Side-chain changes in a nanobody designed against ThiS

The starting design was a 119-residue nanobody (VHH) modelled against the bacterial thiamine biosynthesis protein ThiS. All structures were computed, and every statement about binding is a prediction from the modelled interface, not a measurement.

Target sequence: MNNMNTAPQDTIQVNGHPVPLTEGLSVADAVADLTGRDITAAGRAADGRPLGIAVALDHAVVPRSRWSDTLLEANQTVEIVTAVQGG

Starting design: QVKLEESGGGLVQAGRSLRLSCAASEHTSRHIIMGWFRQAPGKERESVAVILVSNDNASYADSVKGRFTISRDNAKKTLYLQMNSLKPEDTAVYYCAALKLTRPELDSWGQGTQVTVSS

Residues are numbered sequentially along each chain, not by an antibody scheme. The binder's CDR3 (K100 to P104) lay across the target helix carrying A30, D33 and L34 and the neighboring strands. CDR2 followed the target loop from P20 to L25, and framework residue F37 also met target P20. In CDR1, I32 rested against target D33, while R30 formed a salt bridge with target D38. Each trial altered the current lead, the best design up to that point, and was compared with it.

Trial 1. T102→R was predicted to impair binding severely. This CDR3 threonine had touched target V14 and L34 and hydrogen-bonded to D33 through both side chain and backbone. The variant could not be placed reliably, but a long, charged arginine probably fitted poorly where a small polar residue had sat among hydrophobic groups.

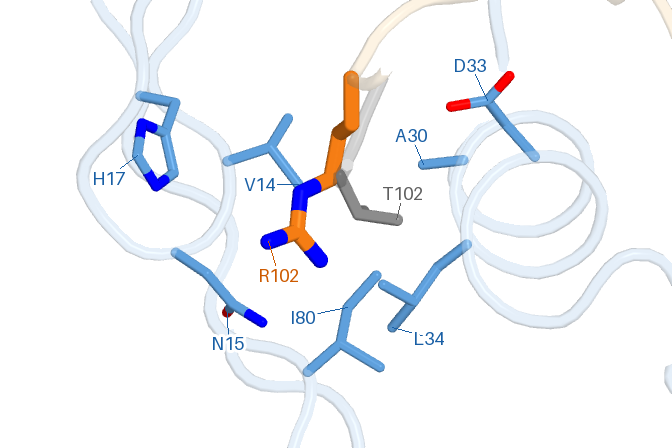
T102→R near target V14, D33 and L34, with the old side chain gray, the new one orange and target residues blue. These views use one predicted model apiece and draw its polar contacts as dashes; some don't hold up in repeat predictions, and the text doesn't count them.

Trial 2. With I33→F in CDR1, the binder was predicted to bind more weakly. The isoleucine had only grazed target V19, P20 and T22. No dependable model of the variant emerged, so crowding by the aromatic ring remained a conjecture.

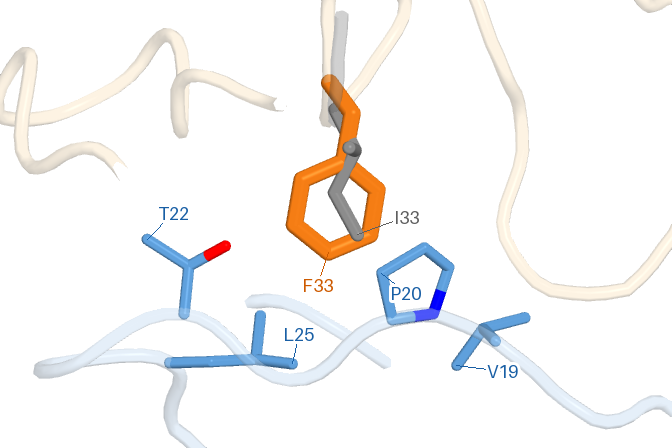
I33→F beside target V19, P20, T22 and L25.

Trial 3. L101→R scored far below the current lead. The CDR3 leucine had nestled among target V14, V19, L25, A30 and D33. The variant's position was uncertain, but burying a charge in this largely hydrophobic patch was probably costly, even with an aspartate nearby.

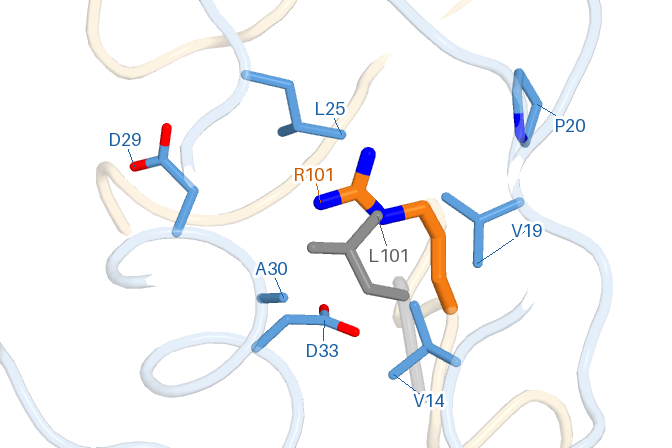
L101→R among target V14, V19, L25, A30 and D33.

Trial 4. The predicted effect of L52→Y + P104→L was strongly negative. Binder L52 had lain against target T22, G24 and L25, and P104 against H17. Both replacements added bulk, and the second removed a proline that may have shaped CDR3. With the binding arrangement unresolved, neither could be singled out.

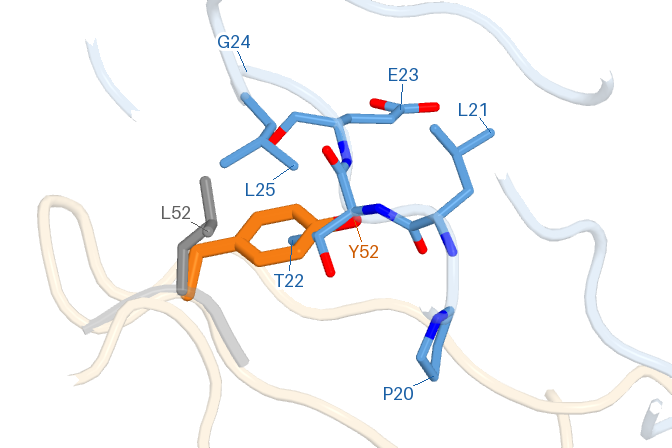
L52→Y near target T22, G24 and L25, with the variant laid onto the earlier design's pose.

Trial 5. S59→N + L101→I left predicted binding about the same, and the lead was retained. Asparagine lost the CDR2 serine's hydrogen bond to the backbone of target L21. Isoleucine gave up target V14 but kept V19, L25, A30 and the backbone bond to D33, suggesting that the patch accepted another aliphatic residue of the same size.

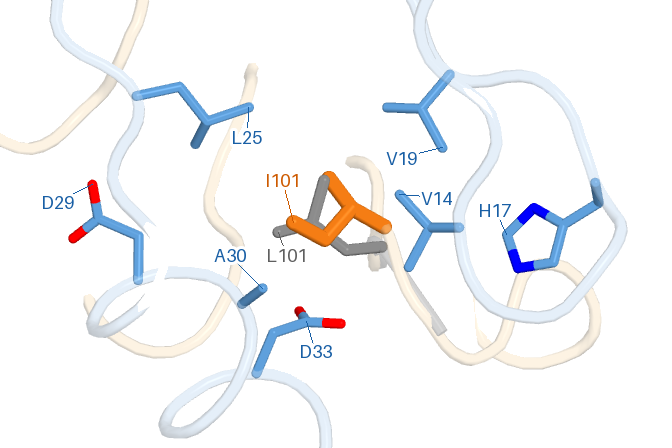
L101→I among target V14, V19, L25, A30 and D33.

Trial 6. I32→T was predicted to improve binding and gave a new lead. Where isoleucine had merely touched target D33, threonine hydrogen-bonded to it, so a hydroxyl appeared to suit this acidic neighbor better. Elsewhere, binder S59 and R103 gained hydrogen bonds to the backbones of target E23 and L34, respectively, while T102 lost contact with target V14.

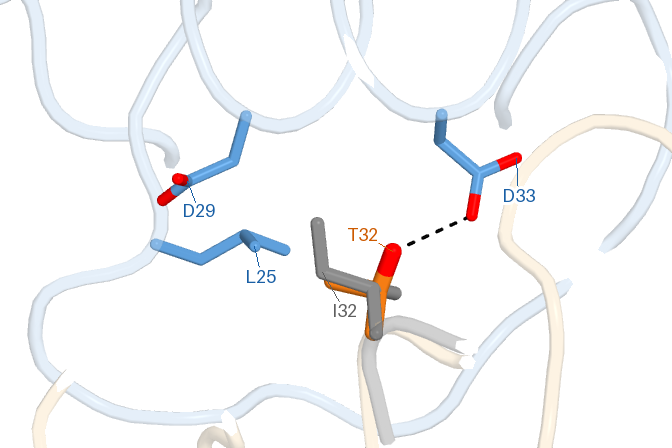
I32→T beside target L25, D29 and D33.

Trial 7. S54→R + D107→N scored above the current lead, and both changes were carried forward. The CDR2 serine had hardly reached target D29, whereas arginine formed a salt bridge with it and a hydrogen bond to the G24 backbone. Binder R103 lost its bond to target L34. Position 107 in CDR3 had no lasting target contact in either form. The arginine thus offered the more direct explanation, although removing a negative charge might also have helped against this acidic surface.

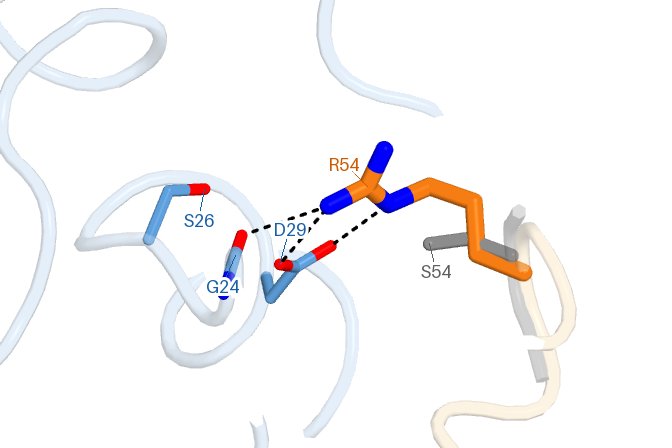
S54→R near target G24, S26 and D29.

Trial 8. V50→A + T102→I was predicted to impair binding. Alanine in CDR2 lost most of valine's contact with target P20 and T22. Isoleucine reached target I80 and kept the backbone bond to D33, but lacked the hydroxyl for the side-chain bond. Either loss could have outweighed the added hydrophobic contact.

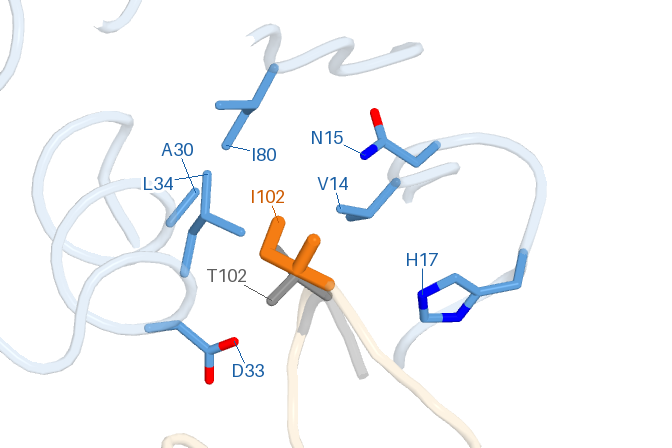
T102→I near target D33, L34 and I80.

Trial 9. I33→L + N57→E made little predicted difference and was not adopted. Leucine kept the contact with target P20 and added T22. Glutamate in CDR2 lost asparagine's hydrogen bond to the backbone of target E23 and only brushed that residue. The effects may have cancelled, or both may have been small.

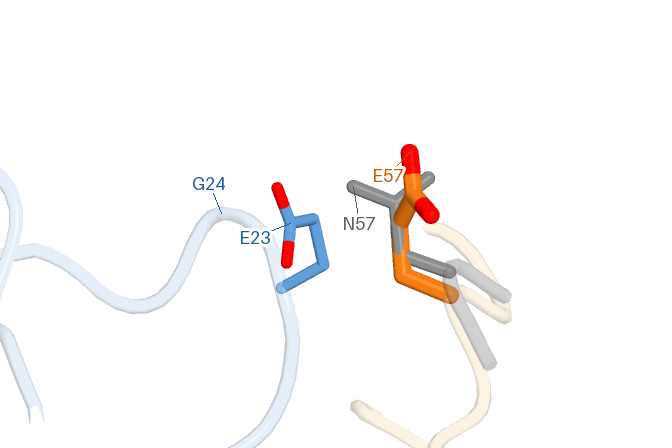
N57→E beside target E23 and G24.

Trial 10. The variant K100→S + T102→F was predicted to bind far more weakly. Serine replaced lysine's nonpolar contact with target D33 by a hydrogen bond. Phenylalanine spread across target V14, N15, A30, L34 and I80 but lost threonine's side-chain bond to D33. That loss, or the shorter and uncharged residue at 100, may have contributed, though the contacts did not explain so large a drop.

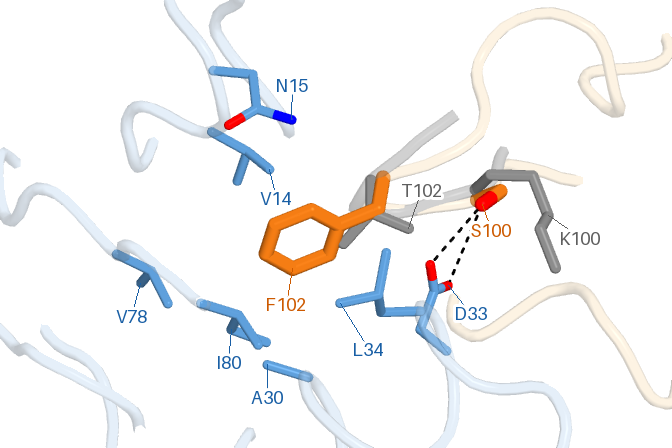
T102→F and K100→S near target V14, N15, D33, L34 and I80.

Trial 11. For R30→K + T32→H, the predicted effect was negative. Binder position 30 was peripheral in this lead, with arginine skimming target G36 and lysine skimming D33. Histidine preserved the hydrogen bond to target D33 and added contact with D29 and D33. These contacts offered no clear reason for the decline.

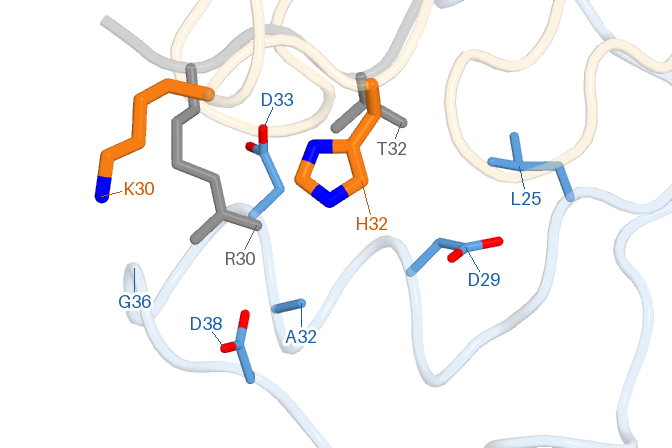
T32→H and R30→K near target D29, D33, G36 and D38.

Trial 12. R54→E + S59→N scored far below the current lead, with no trustworthy model of the complex. Binder R54 had engaged target D29 and the G24 backbone, and S59 the E23 backbone. Since S59→N had been tolerated in trial 5, albeit in another background, repulsion between the new glutamate and target D29 was the likelier cause.

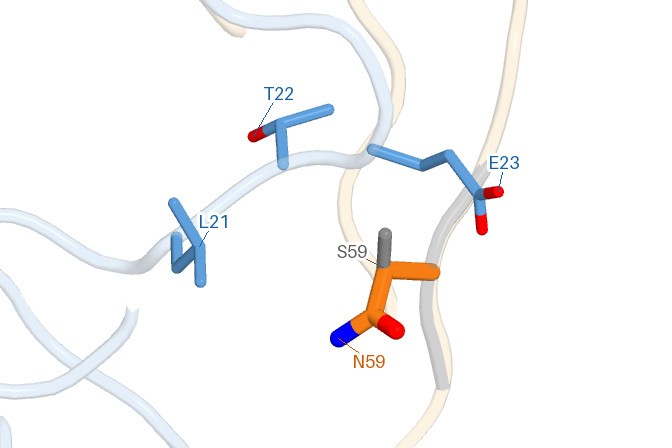
S59→N near target L21, T22 and E23, with the variant laid onto the earlier design's pose.

Trial 13. Predicted binding was impaired by T102→D + P104→A. Aspartate touched target V14 and L34 and formed a backbone bond to H17, but it lost threonine's bonds to D33 and put a like charge beside that residue. Alanine lost proline's contact with target H17, and binder L101 shifted from target L25 toward V14. Repulsion and a loosened CDR3 were both plausible causes.

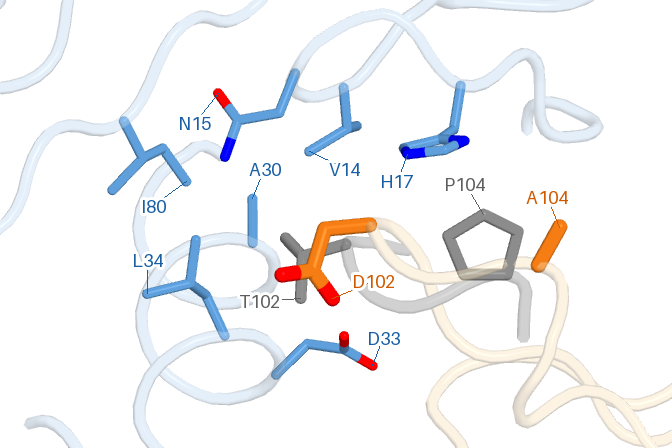
T102→D and P104→A near target V14, H17, D33 and L34.

Trial 14. R54→S + P104→G had a strongly negative predicted effect, and the variant's placement was unreliable. Serine removed the group that had bonded to target D29 and G24, while glycine removed the ring that had met H17. Earlier leads had modelled well with S54, so a more flexible CDR3 may have added to the damage.

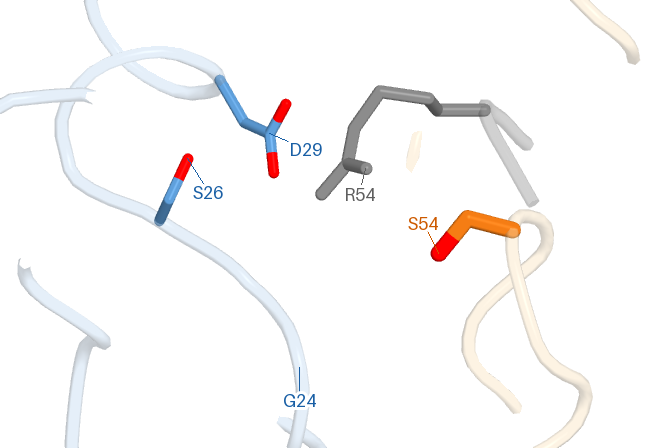
R54→S near target G24, S26 and D29.

Trial 15. With L52→R + R103→S, the design was predicted to bind more weakly. The new arginine still touched target L25 and bonded to D29 and the G24 backbone, but binder R54 and S59 lost their backbone bonds to target G24 and E23. The two arginines appeared to compete for the same partners. Position 103 made only marginal contact before and after, although its lost positive charge may have mattered.

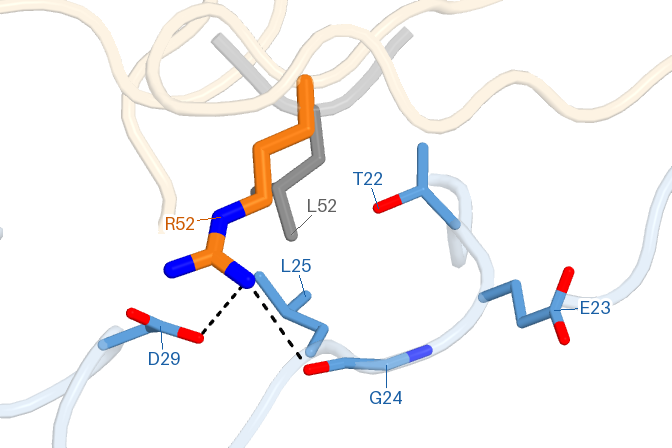
L52→R near target E23, G24, L25 and D29.

Trial 16. N57→R + K100→Y was predicted to improve binding, and the variant became the lead. Arginine exchanged asparagine's bond to the backbone of target E23 for a salt bridge with its side chain, and also lay against G24. Tyrosine rested against target D33, as lysine had, while binder framework residue S47 lost nonpolar contact with target Q9. The new charge pair was a plausible source of the gain, but neither change was tested alone.

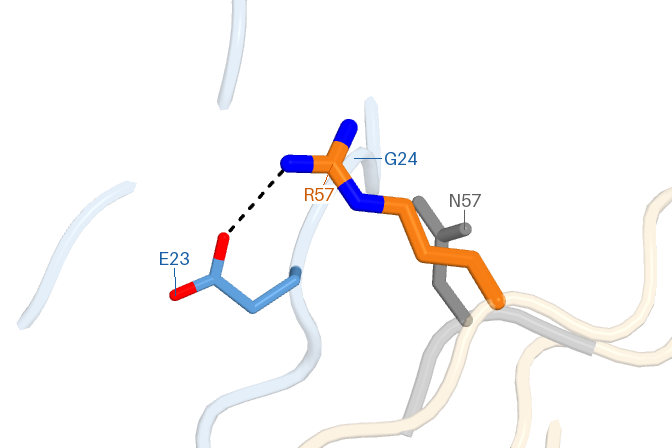
N57→R beside target E23 and G24.

Trial 17. I33→N + R57→H scored far below the current lead. Asparagine lost isoleucine's close contact with target T22. Histidine, shorter than arginine and mostly uncharged, lost the salt bridge and scarcely reached target E23. Binder S47 gained a hydrogen bond to target Q9, which apparently did not offset the weakening at both positions.

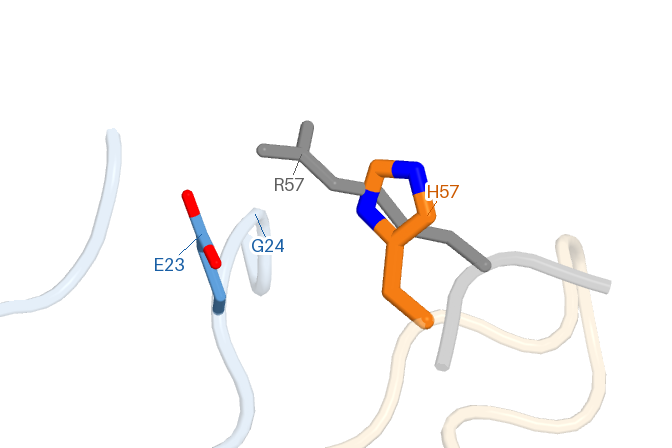
R57→H beside target E23 and G24.

The best design overall came from trial 16 and carried I32→T + S54→R + N57→R + K100→Y + D107→N. It was predicted to bind far more tightly than the starting design, and its interface was modelled with confidence.

Final design: QVKLEESGGGLVQAGRSLRLSCAASEHTSRHTIMGWFRQAPGKERESVAVILVRNDRASYADSVKGRFTISRDNAKKTLYLQMNSLKPEDTAVYYCAALYLTRPELNSWGQGTQVTVSS

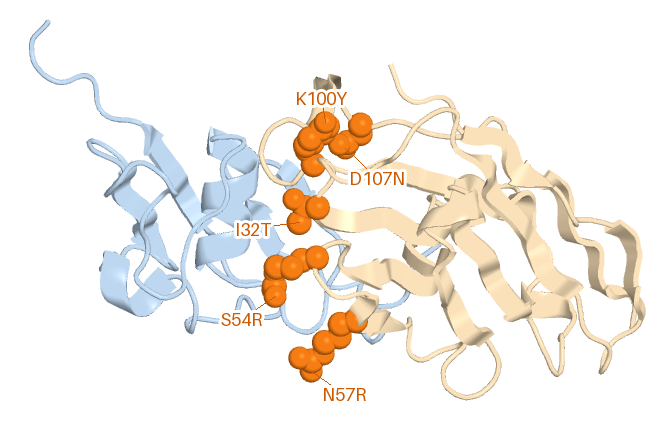
The final complex, with the target pale blue, the binder pale orange and side chains that differ from the start shown as orange spheres.

Overall, the predictions favored a hydrophobic center with polar partners for the target's acidic residues around it. At the center, binder position 101 suited leucine or isoleucine against target V19, L25 and A30. Binder I33, F37, V50, L52 and L99 covered target P20, T22 and L25, and P104 met H17. Target D33 was best served by small hydroxyl-bearing threonines at binder positions 32 and 102, with Y100 alongside. In CDR2, the favored design had arginines at 54 and 57, paired with target D29 and E23, and a serine at 59 bonded to the E23 backbone.

The predictions argued against arginine at binder position 101 or 102 and phenylalanine at 33. On the less direct evidence of paired changes, they also disfavored acids at 54 or 102, a second arginine at 52, and the loss of P104. Every variant that replaced T102 scored below its lead, including those that touched more of the target.